Tuning a nanobody against a Pseudomonas NTF2 fold immunity protein

This site mixes charged groups with aromatic rings, so a binder has to cover greasy surface without stranding a charge away from water. The target is an NTF2 fold immunity protein from Pseudomonas, possibly just one domain of it. All structures and effects of mutations here come from prediction, not experiment.

Target: MKTETSKQVLIDFLTRMHHWEDAFYHKQEELDENGEDDSETVKEYKKQLEAIFEEFTINDSKNSERIIDMGCTFPTTYNPNDKIIPVEINDNEAVYLVEQSTGFKSTFRFTLTKSKETWFILKKERLTHNTTWARSTI

Starting nanobody: EVQLVESGGGLVQAGESLRLSCAASGSLSGLKEMGWYRQPPGKQREGVAAILGDGDKLYAESVKGRFAISKANAKNTVYLQMNSLRPEDTAVYYCKVQLIGATYWGQGTQVTVSS

In silico complex, binder last:
């Protein structure tokens, strides 16, 4: 488990986030349609998101923004059919492009780093319309 | 806490233009995205155009060069200028506002483009 490749870690993260995004979005839609309070649901899903980020990302205040901003869309930001393209893979750093299969079909750039033999996501960036890279909330 | 009022939809001929407006009331502190999604008949909702919190603009490939998104900050209003409309642009268009901790959707406005 802890010896997974950087690509497999990224795939697992995208898959886990896809399911979390889908479940949270639809649960919130259900509560809203029924006129129900969402405070317990938000608390539950925040705890799940914190666990995902602890497992997959470097502990950094910039990476914690998603836990504060739990907003989800439909289609989800991350999807099982997203194309993963390696850019550079070294002993301690790996860079991948992730091409969204749905939505705006943005291109993200994920940088992973190895810490104590385990790969973690260091940062995410988005390709802008000016063909530059801007920091993007994971 | 945020209320969205959409306007500007309707029935037009192919090649014509429409301008959609979405006015947001309430506080927009922590704005992550304002934009437009659409749901064509029998299809999934898809992104059309958005302005992100850093000011960057996103467009679906199918609308690049034809649609332009803009924002009037003093009015908390986002606009979608839709030029050179095609029958394929027929859909219910939804305004989206995403803040830290919350996502809001409008009720939708029908855009129908006849040949």
């Amino acid at each position: 488990m802890k010896t997974e490749t950087s690509k497999q870690v990224l795939i697992d993260f995208l898959t886990r986030m896809h399911h979390w995004e889908d479940a949270f979005y639809h649960k919130q839609e259900e509560l809203d349609e029924n006129g129900e309070d969402d405070s317990e649901t938000v608390k539950e899903y925040k705890k799940q998101l914190e666990a995902i980020f602890e497992e997959f990302t470097i502990n950094d205040s910039k990476n914690s923004e998603r836990i504060i901003d739990m907003g989800c869309t439909f289609p989800t930001t991350y999807n099982p059919n997203d194309k993963i393209i390696p850019v550079e893979i070294n002993d301690n750093e790996a860079v991948y492009l992730v091409e969204q299969s749905t939505g705006f079909k943005s291109t993200f750039r994920f940088t992973l780093t190895k810490s104590k033999e385990t790969w973690f996501i260091l940062k995410k960036e988005r390709l802008t319309h000016n063909t530059t890279w801007a920091r993007s909330t994971i | 806490e945020v209320q969205l009022v959409e306007s500007g939809g309707g029935l037009v001929q192919a090649g014509e233009s429409l301008r959609l407006s979405c006015a947001a009331s309430g506080s927009l502190s922590g704005l992550k995205e304002m934009g437009w999604y659409r749901q064509p008949p029998g299809k999934q909702r898809e992104g059309v155009a958005a302005i992100l919190g850093d000011g960057d603009k996103l467009y679906a490939e199918s609308v690049k060069g034809r649609f332009a998104i803009s924002k009037a900050n003093a009015k908390n209003t986002v606009y979608l200028q839709m030029n050179s409309l095609r029958p394929e642009d027929t859909a219910v268009y939804y305004c989206k506002v995403q803040l830290i901790g919350a996502t809001y959707w409008g009720q939708g406005t029908q855009v129908t483009v006849s040949s």

Numbering is sequential, not an antibody scheme. Mutations are always in the nanobody, and each design is built on and compared with the reference, the best so far. The first reference is the starting sequence, which has no reliable pose.

Design 1 makes L58S in CDR2 and L99Y in CDR3, neither with known contacts. Predicted binding is reduced. There is still no dependable pose to explain why.

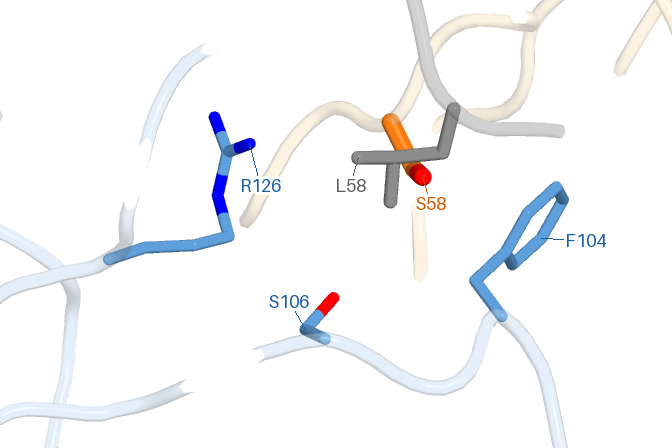
L58S near target F104, S106 and R126, with old side chains gray, new ones orange and target residues blue. Only one of the repeated predictions is pictured each time, with dashes for its possible hydrogen bonds; the discussion ignores those that don't recur across predictions.

Design 2 makes K57I and Y59Q in CDR2, again without known contacts. The modelled interaction gets much stronger, and this becomes the reference. A pose emerges, with I57 grazing target H129 and Q59 grazing target F104, though such light contacts hardly explain the gain.

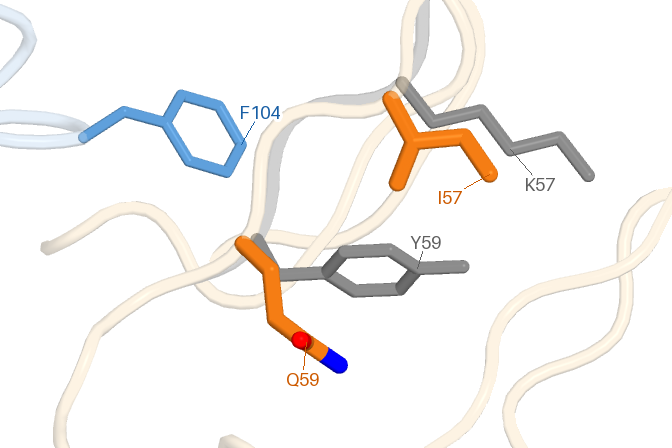
K57I and Y59Q with target F104.

Design 3 combines D54T in CDR2 with G101P in CDR3. D54 forms a salt bridge with target R126, and the G101 backbone hydrogen-bonds to target D69. The pair is expected to reduce affinity sharply. No reliable pose remains, perhaps because threonine lacks the charge and proline lacks a backbone NH.

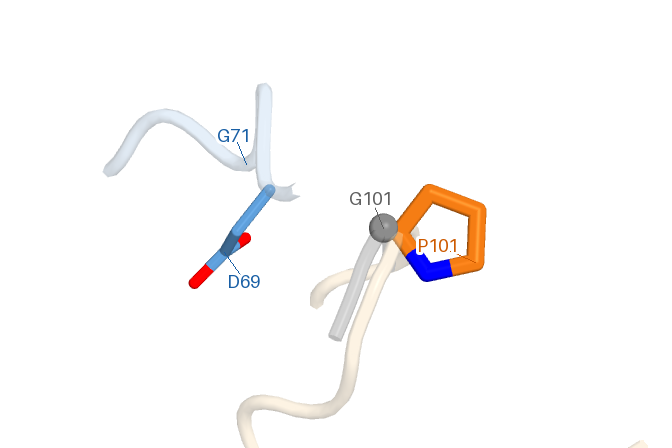
G101P laid onto the earlier pose, with target D69 and G71.

Design 4 makes L58T and G101E, replacing a leucine resting on target F104 and the same glycine. It is predicted to bind far more weakly. The pose is uncertain; threonine may cover the ring poorly, or glutamate may repel target D69.

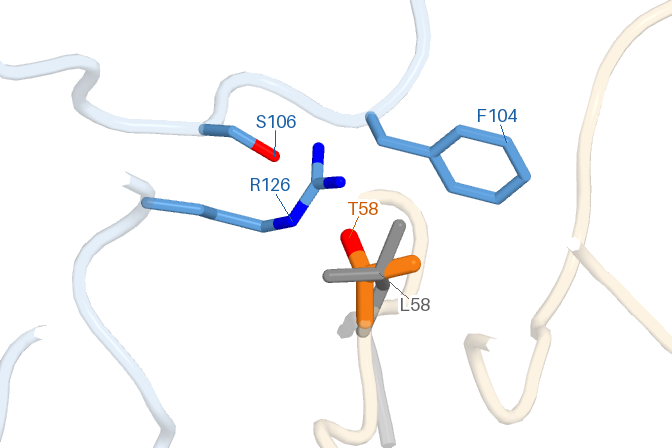
L58T with target F104, S106 and R126.

Design 5 pairs D56R with Q59D in CDR2. D56 salt-bridges target R126, lies against T128 and hydrogen-bonds to the H129 backbone, while Q59 brushes target F104. Predicted binding is greatly reduced. With no trustworthy pose, one suspect is the new arginine facing the target's arginine.

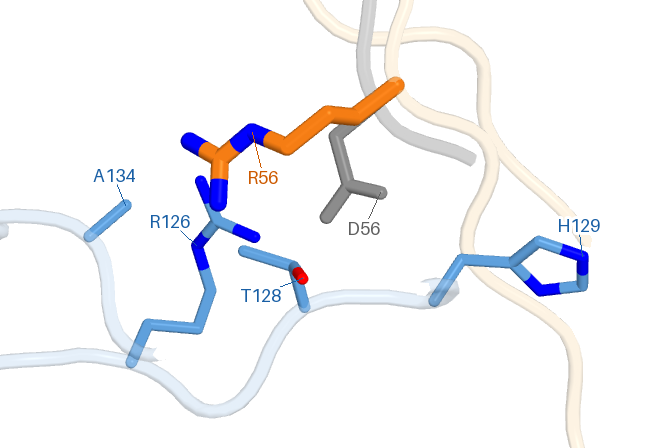
D56R laid onto the earlier pose, with target R126, T128 and H129.

Design 6 makes L58Y and, in CDR3, T103L. L58 contacts target F104, and T103 hydrogen-bonds to the target C72 backbone. The modelled interaction gets much weaker. The nanobody has no settled placement; tyrosine may be too bulky, and leucine's side chain cannot hydrogen-bond.

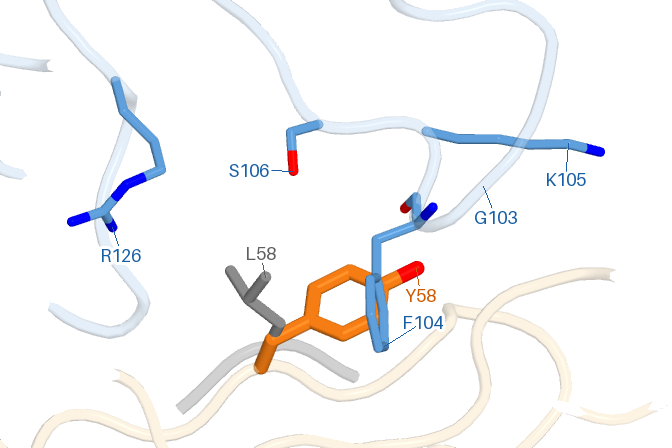
L58Y laid onto the earlier pose, with target F104, S106 and R126.

Design 7, D54Q with D56Y, replaces both aspartates that pair with target R126. A large drop in affinity is predicted. The pose becomes unreliable, plausibly because neither replacement offers the arginine a countercharge.

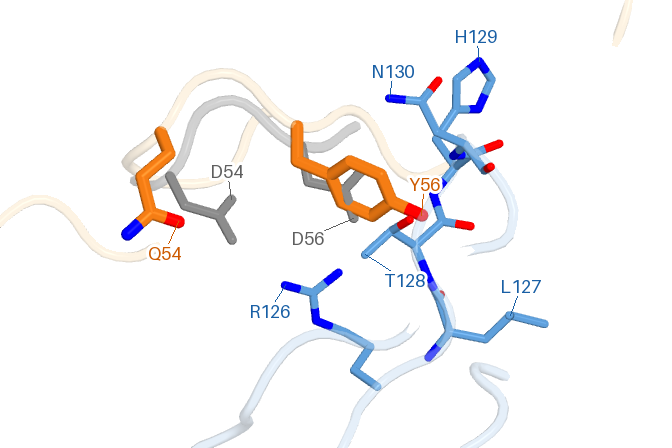
D54Q and D56Y laid onto the earlier pose, with target R126, T128 and H129.

Design 8 makes A50V and L58D, changing two CDR2 residues that sit against target F104. It is predicted to bind much more weakly. No clear pose survives; valine could crowd the ring, and aspartate suits a nonpolar contact poorly.

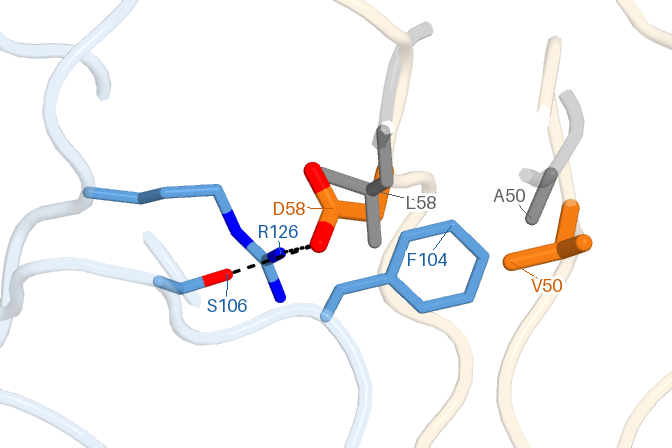
A50V and L58D with target F104, S106 and R126.

Design 9 combines E33T, at a CDR1 residue skimming target F104, with D56N, at the aspartate contacting target R126, T128 and H129. Predicted binding falls steeply. Again the pose is undefined. Asparagine keeps aspartate's shape, which hints that charge matters, though E33T may contribute.

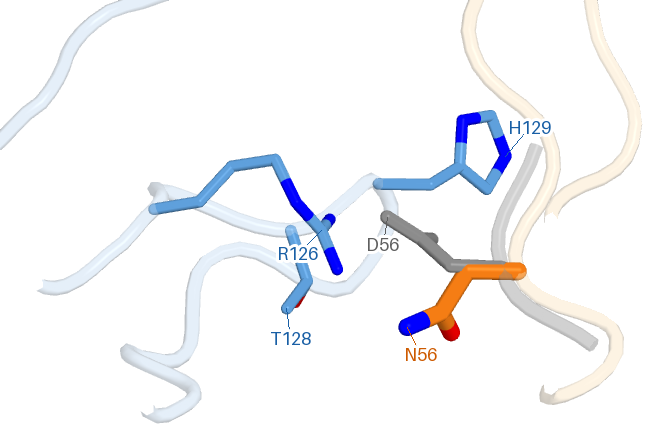
D56N laid onto the earlier pose, with target R126, T128 and H129.

Design 10 makes G101H and A102K in CDR3. The G101 backbone bonds to target D69, while A102 has no consistent partner. The change is expected to enhance affinity, giving a new reference. H101 lightly touches target Q28 and G71, and K102 salt-bridges target D32. Nanobody I100 also gains backbone hydrogen bonds with target M70 and G71, and nanobody K32 settles against target D69. Charge pairing and a better seated loop probably both help.

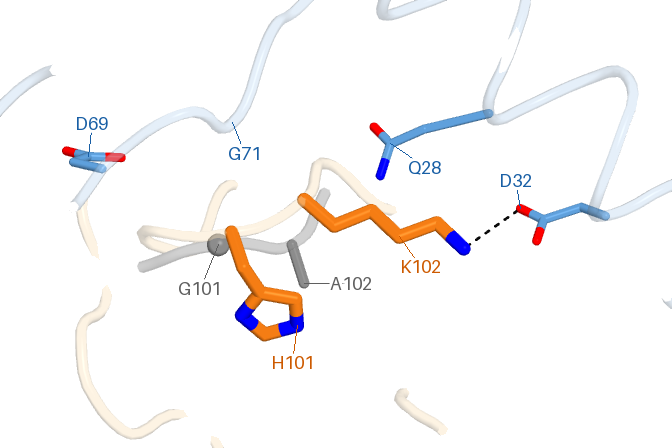
G101H and A102K with target Q28, D32, D69 and G71.

Design 11 makes K32R in CDR1 and L58M. The lysine salt-bridges target D69, and the leucine lies on target F104. Predicted binding is essentially unchanged, so the reference stays. R32 pairs with target E65 and D69, M58 still covers the ring, and nanobody Q44 meets target P75. Both swaps preserve the original chemistry, which likely explains the tolerance.

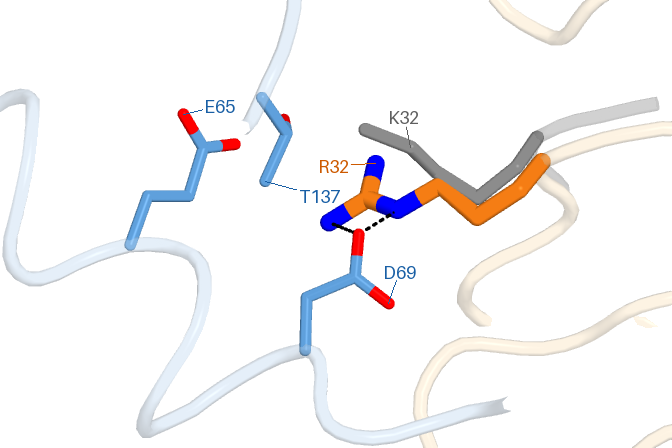
K32R with target E65 and D69.

Design 12 makes L52N and Q59K in CDR2, where L52 leans on target R126 and Q59 just reaches target F104. The modelled interaction weakens greatly. No convincing pose is found; lost nonpolar packing or added positive charge could be responsible.

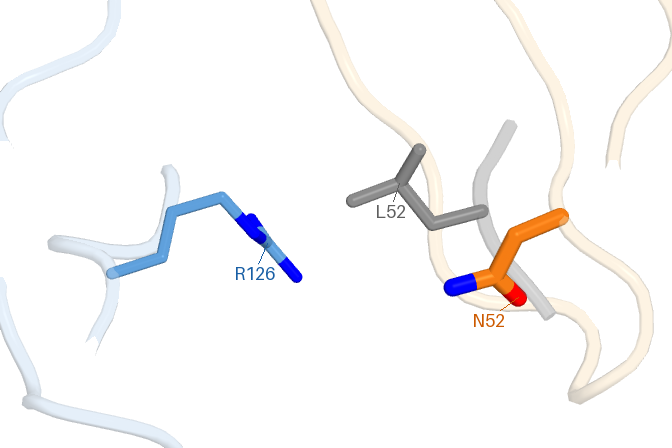
L52N with target R126.

Design 13 pairs E33D with L52Q, changing the residues that skim target F104 and lean on target R126, respectively. It is predicted to bind more weakly. D33 has no stable contact and Q52 only grazes the arginine. Despite gains elsewhere, nanobody D54 loses its salt bridge and D56 its bond to the target H129 backbone, suggesting that the leucine helps organize this patch.

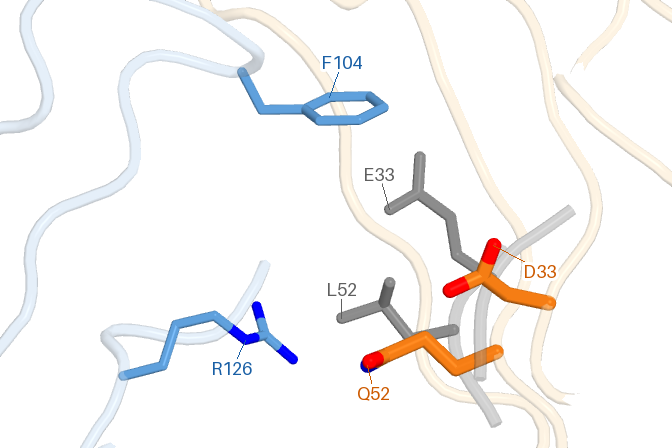
E33D and L52Q with target F104 and R126.

Design 14 makes L52F and T103P, replacing the leucine on target R126 and the threonine bonded to target C72. Predicted binding is reduced. F52 finds no lasting partner, nanobody D54 again loses its salt bridge, and P103 rests on target Y25 without the hydrogen bond. Hydrophobicity alone seems insufficient at either position.

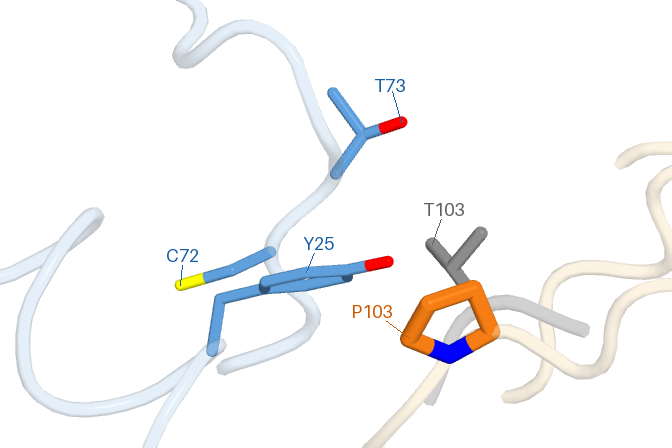
T103P with target Y25, C72 and T73.

Design 15 makes Q59W and T103M, at the light contact with target F104 and the hydrogen bond to target C72. This is expected to reduce affinity substantially. W59 merely brushes target F104 and H129, while M103 lies against target Y25 and T73. The bond to C72 disappears, as does nanobody I100's backbone bond to target M70, and the added packing apparently cannot compensate.

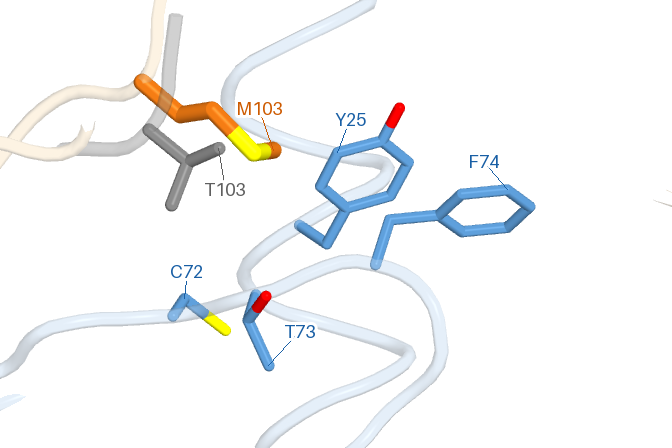
T103M with target Y25, C72 and T73.

Design 16 makes I100K and T103N in CDR3. I100 sits on target D69 and bonds through its backbone to M70 and G71; T103 bonds to target C72. It is predicted to bind more tightly and becomes the reference. N103 keeps the C72 bond while adding contact with target Y25. K100 lies against target D69, without a salt bridge or the old backbone bonds. Nanobody H101 gains target F24 and D38, and framework Y37 gains target P75. The loop may simply seat better, but neither mutation can be credited alone.

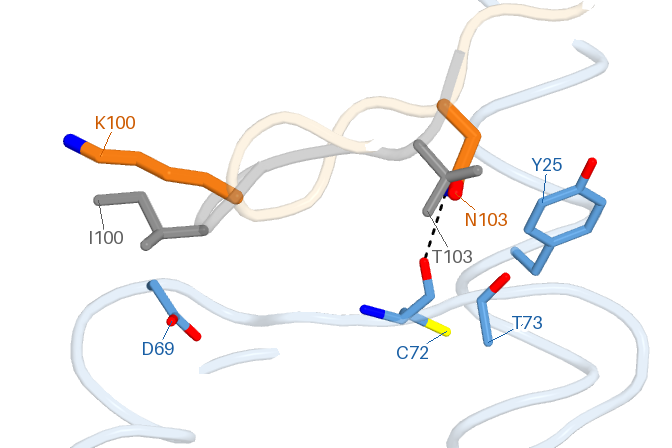
I100K and T103N with target Y25, D69, C72 and T73.

Design 17 makes the reversions K100I and H101G. K100 contacts target D69, while H101 nestles against target F24, V42 and M70 and hydrogen-bonds to D38 and the D69 backbone. The modelled interaction gets far weaker. G101 makes only backbone bonds to target D69, I100 grazes target I68 and D69, and nanobody K102 loses a salt bridge to target D38. Removing the histidine ring probably empties a useful pocket, though position 100 changes too.

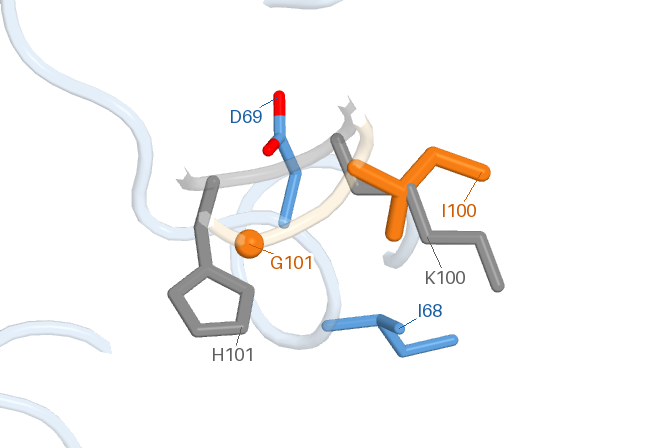
K100I and H101G, with the old binder laid onto the new pose beside target I68 and D69.

Design 18 combines D54Q and N103D. D54 pairs with target R126, and N103 contacts target Y25 and the C72 backbone. Predicted binding is reduced. Q54 has no steady partner, and nanobody D56 loses target T128 and the H129 backbone bond. D103 keeps Y25 but bonds to target T73 instead of C72, perhaps because a carboxylate cannot donate a hydrogen bond.

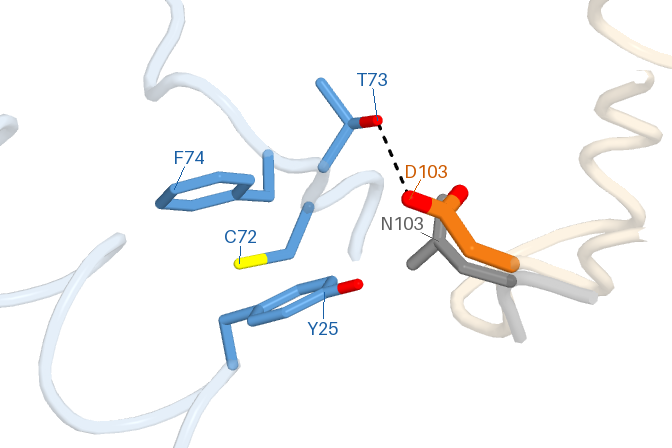
N103D with target Y25, C72 and T73.

The best overall is design 16, carrying K57I, Y59Q, I100K, G101H, A102K and T103N. It has a confidently modelled interface and is predicted to bind far more tightly than the start.

Final nanobody: EVQLVESGGGLVQAGESLRLSCAASGSLSGLKEMGWYRQPPGKQREGVAAILGDGDILQAESVKGRFAISKANAKNTVYLQMNSLRPEDTAVYYCKVQLKHKNYWGQGTQVTVSS

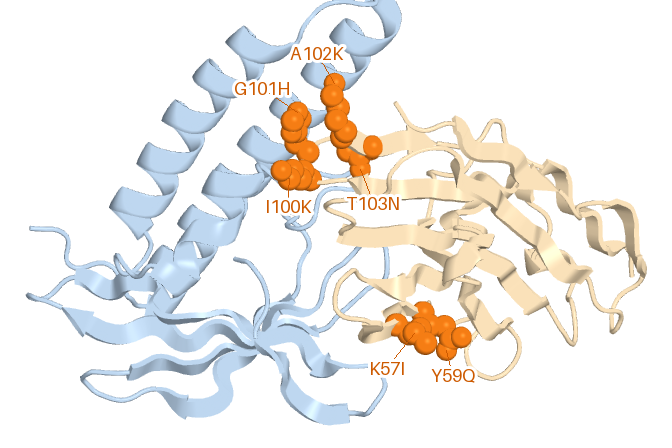
The final complex, with target pale blue, nanobody pale orange and side chains differing from the start as orange spheres.

The predictions favor opposite charges on two patches, though paired mutations make each position's role an inference. In CDR2, keep D54 and D56 for target R126, with L52 alongside and I57 against target H129. Target F104 is best covered by A50, framework Y37 and leucine or methionine at 58. The target's acidic patch favors lysine or arginine at nanobody position 32 for D69, K100 nearby, and K102 for target D32 and D38. Position 101 favors histidine, which both packs and hydrogen-bonds, and 103 favors a small neutral donor, asparagine or threonine, for the target C72 backbone. The predictions argue against removing either CDR2 aspartate, replacing L52, putting polar or aromatic residues at 58, or using nonpolar or acidic ones at 103.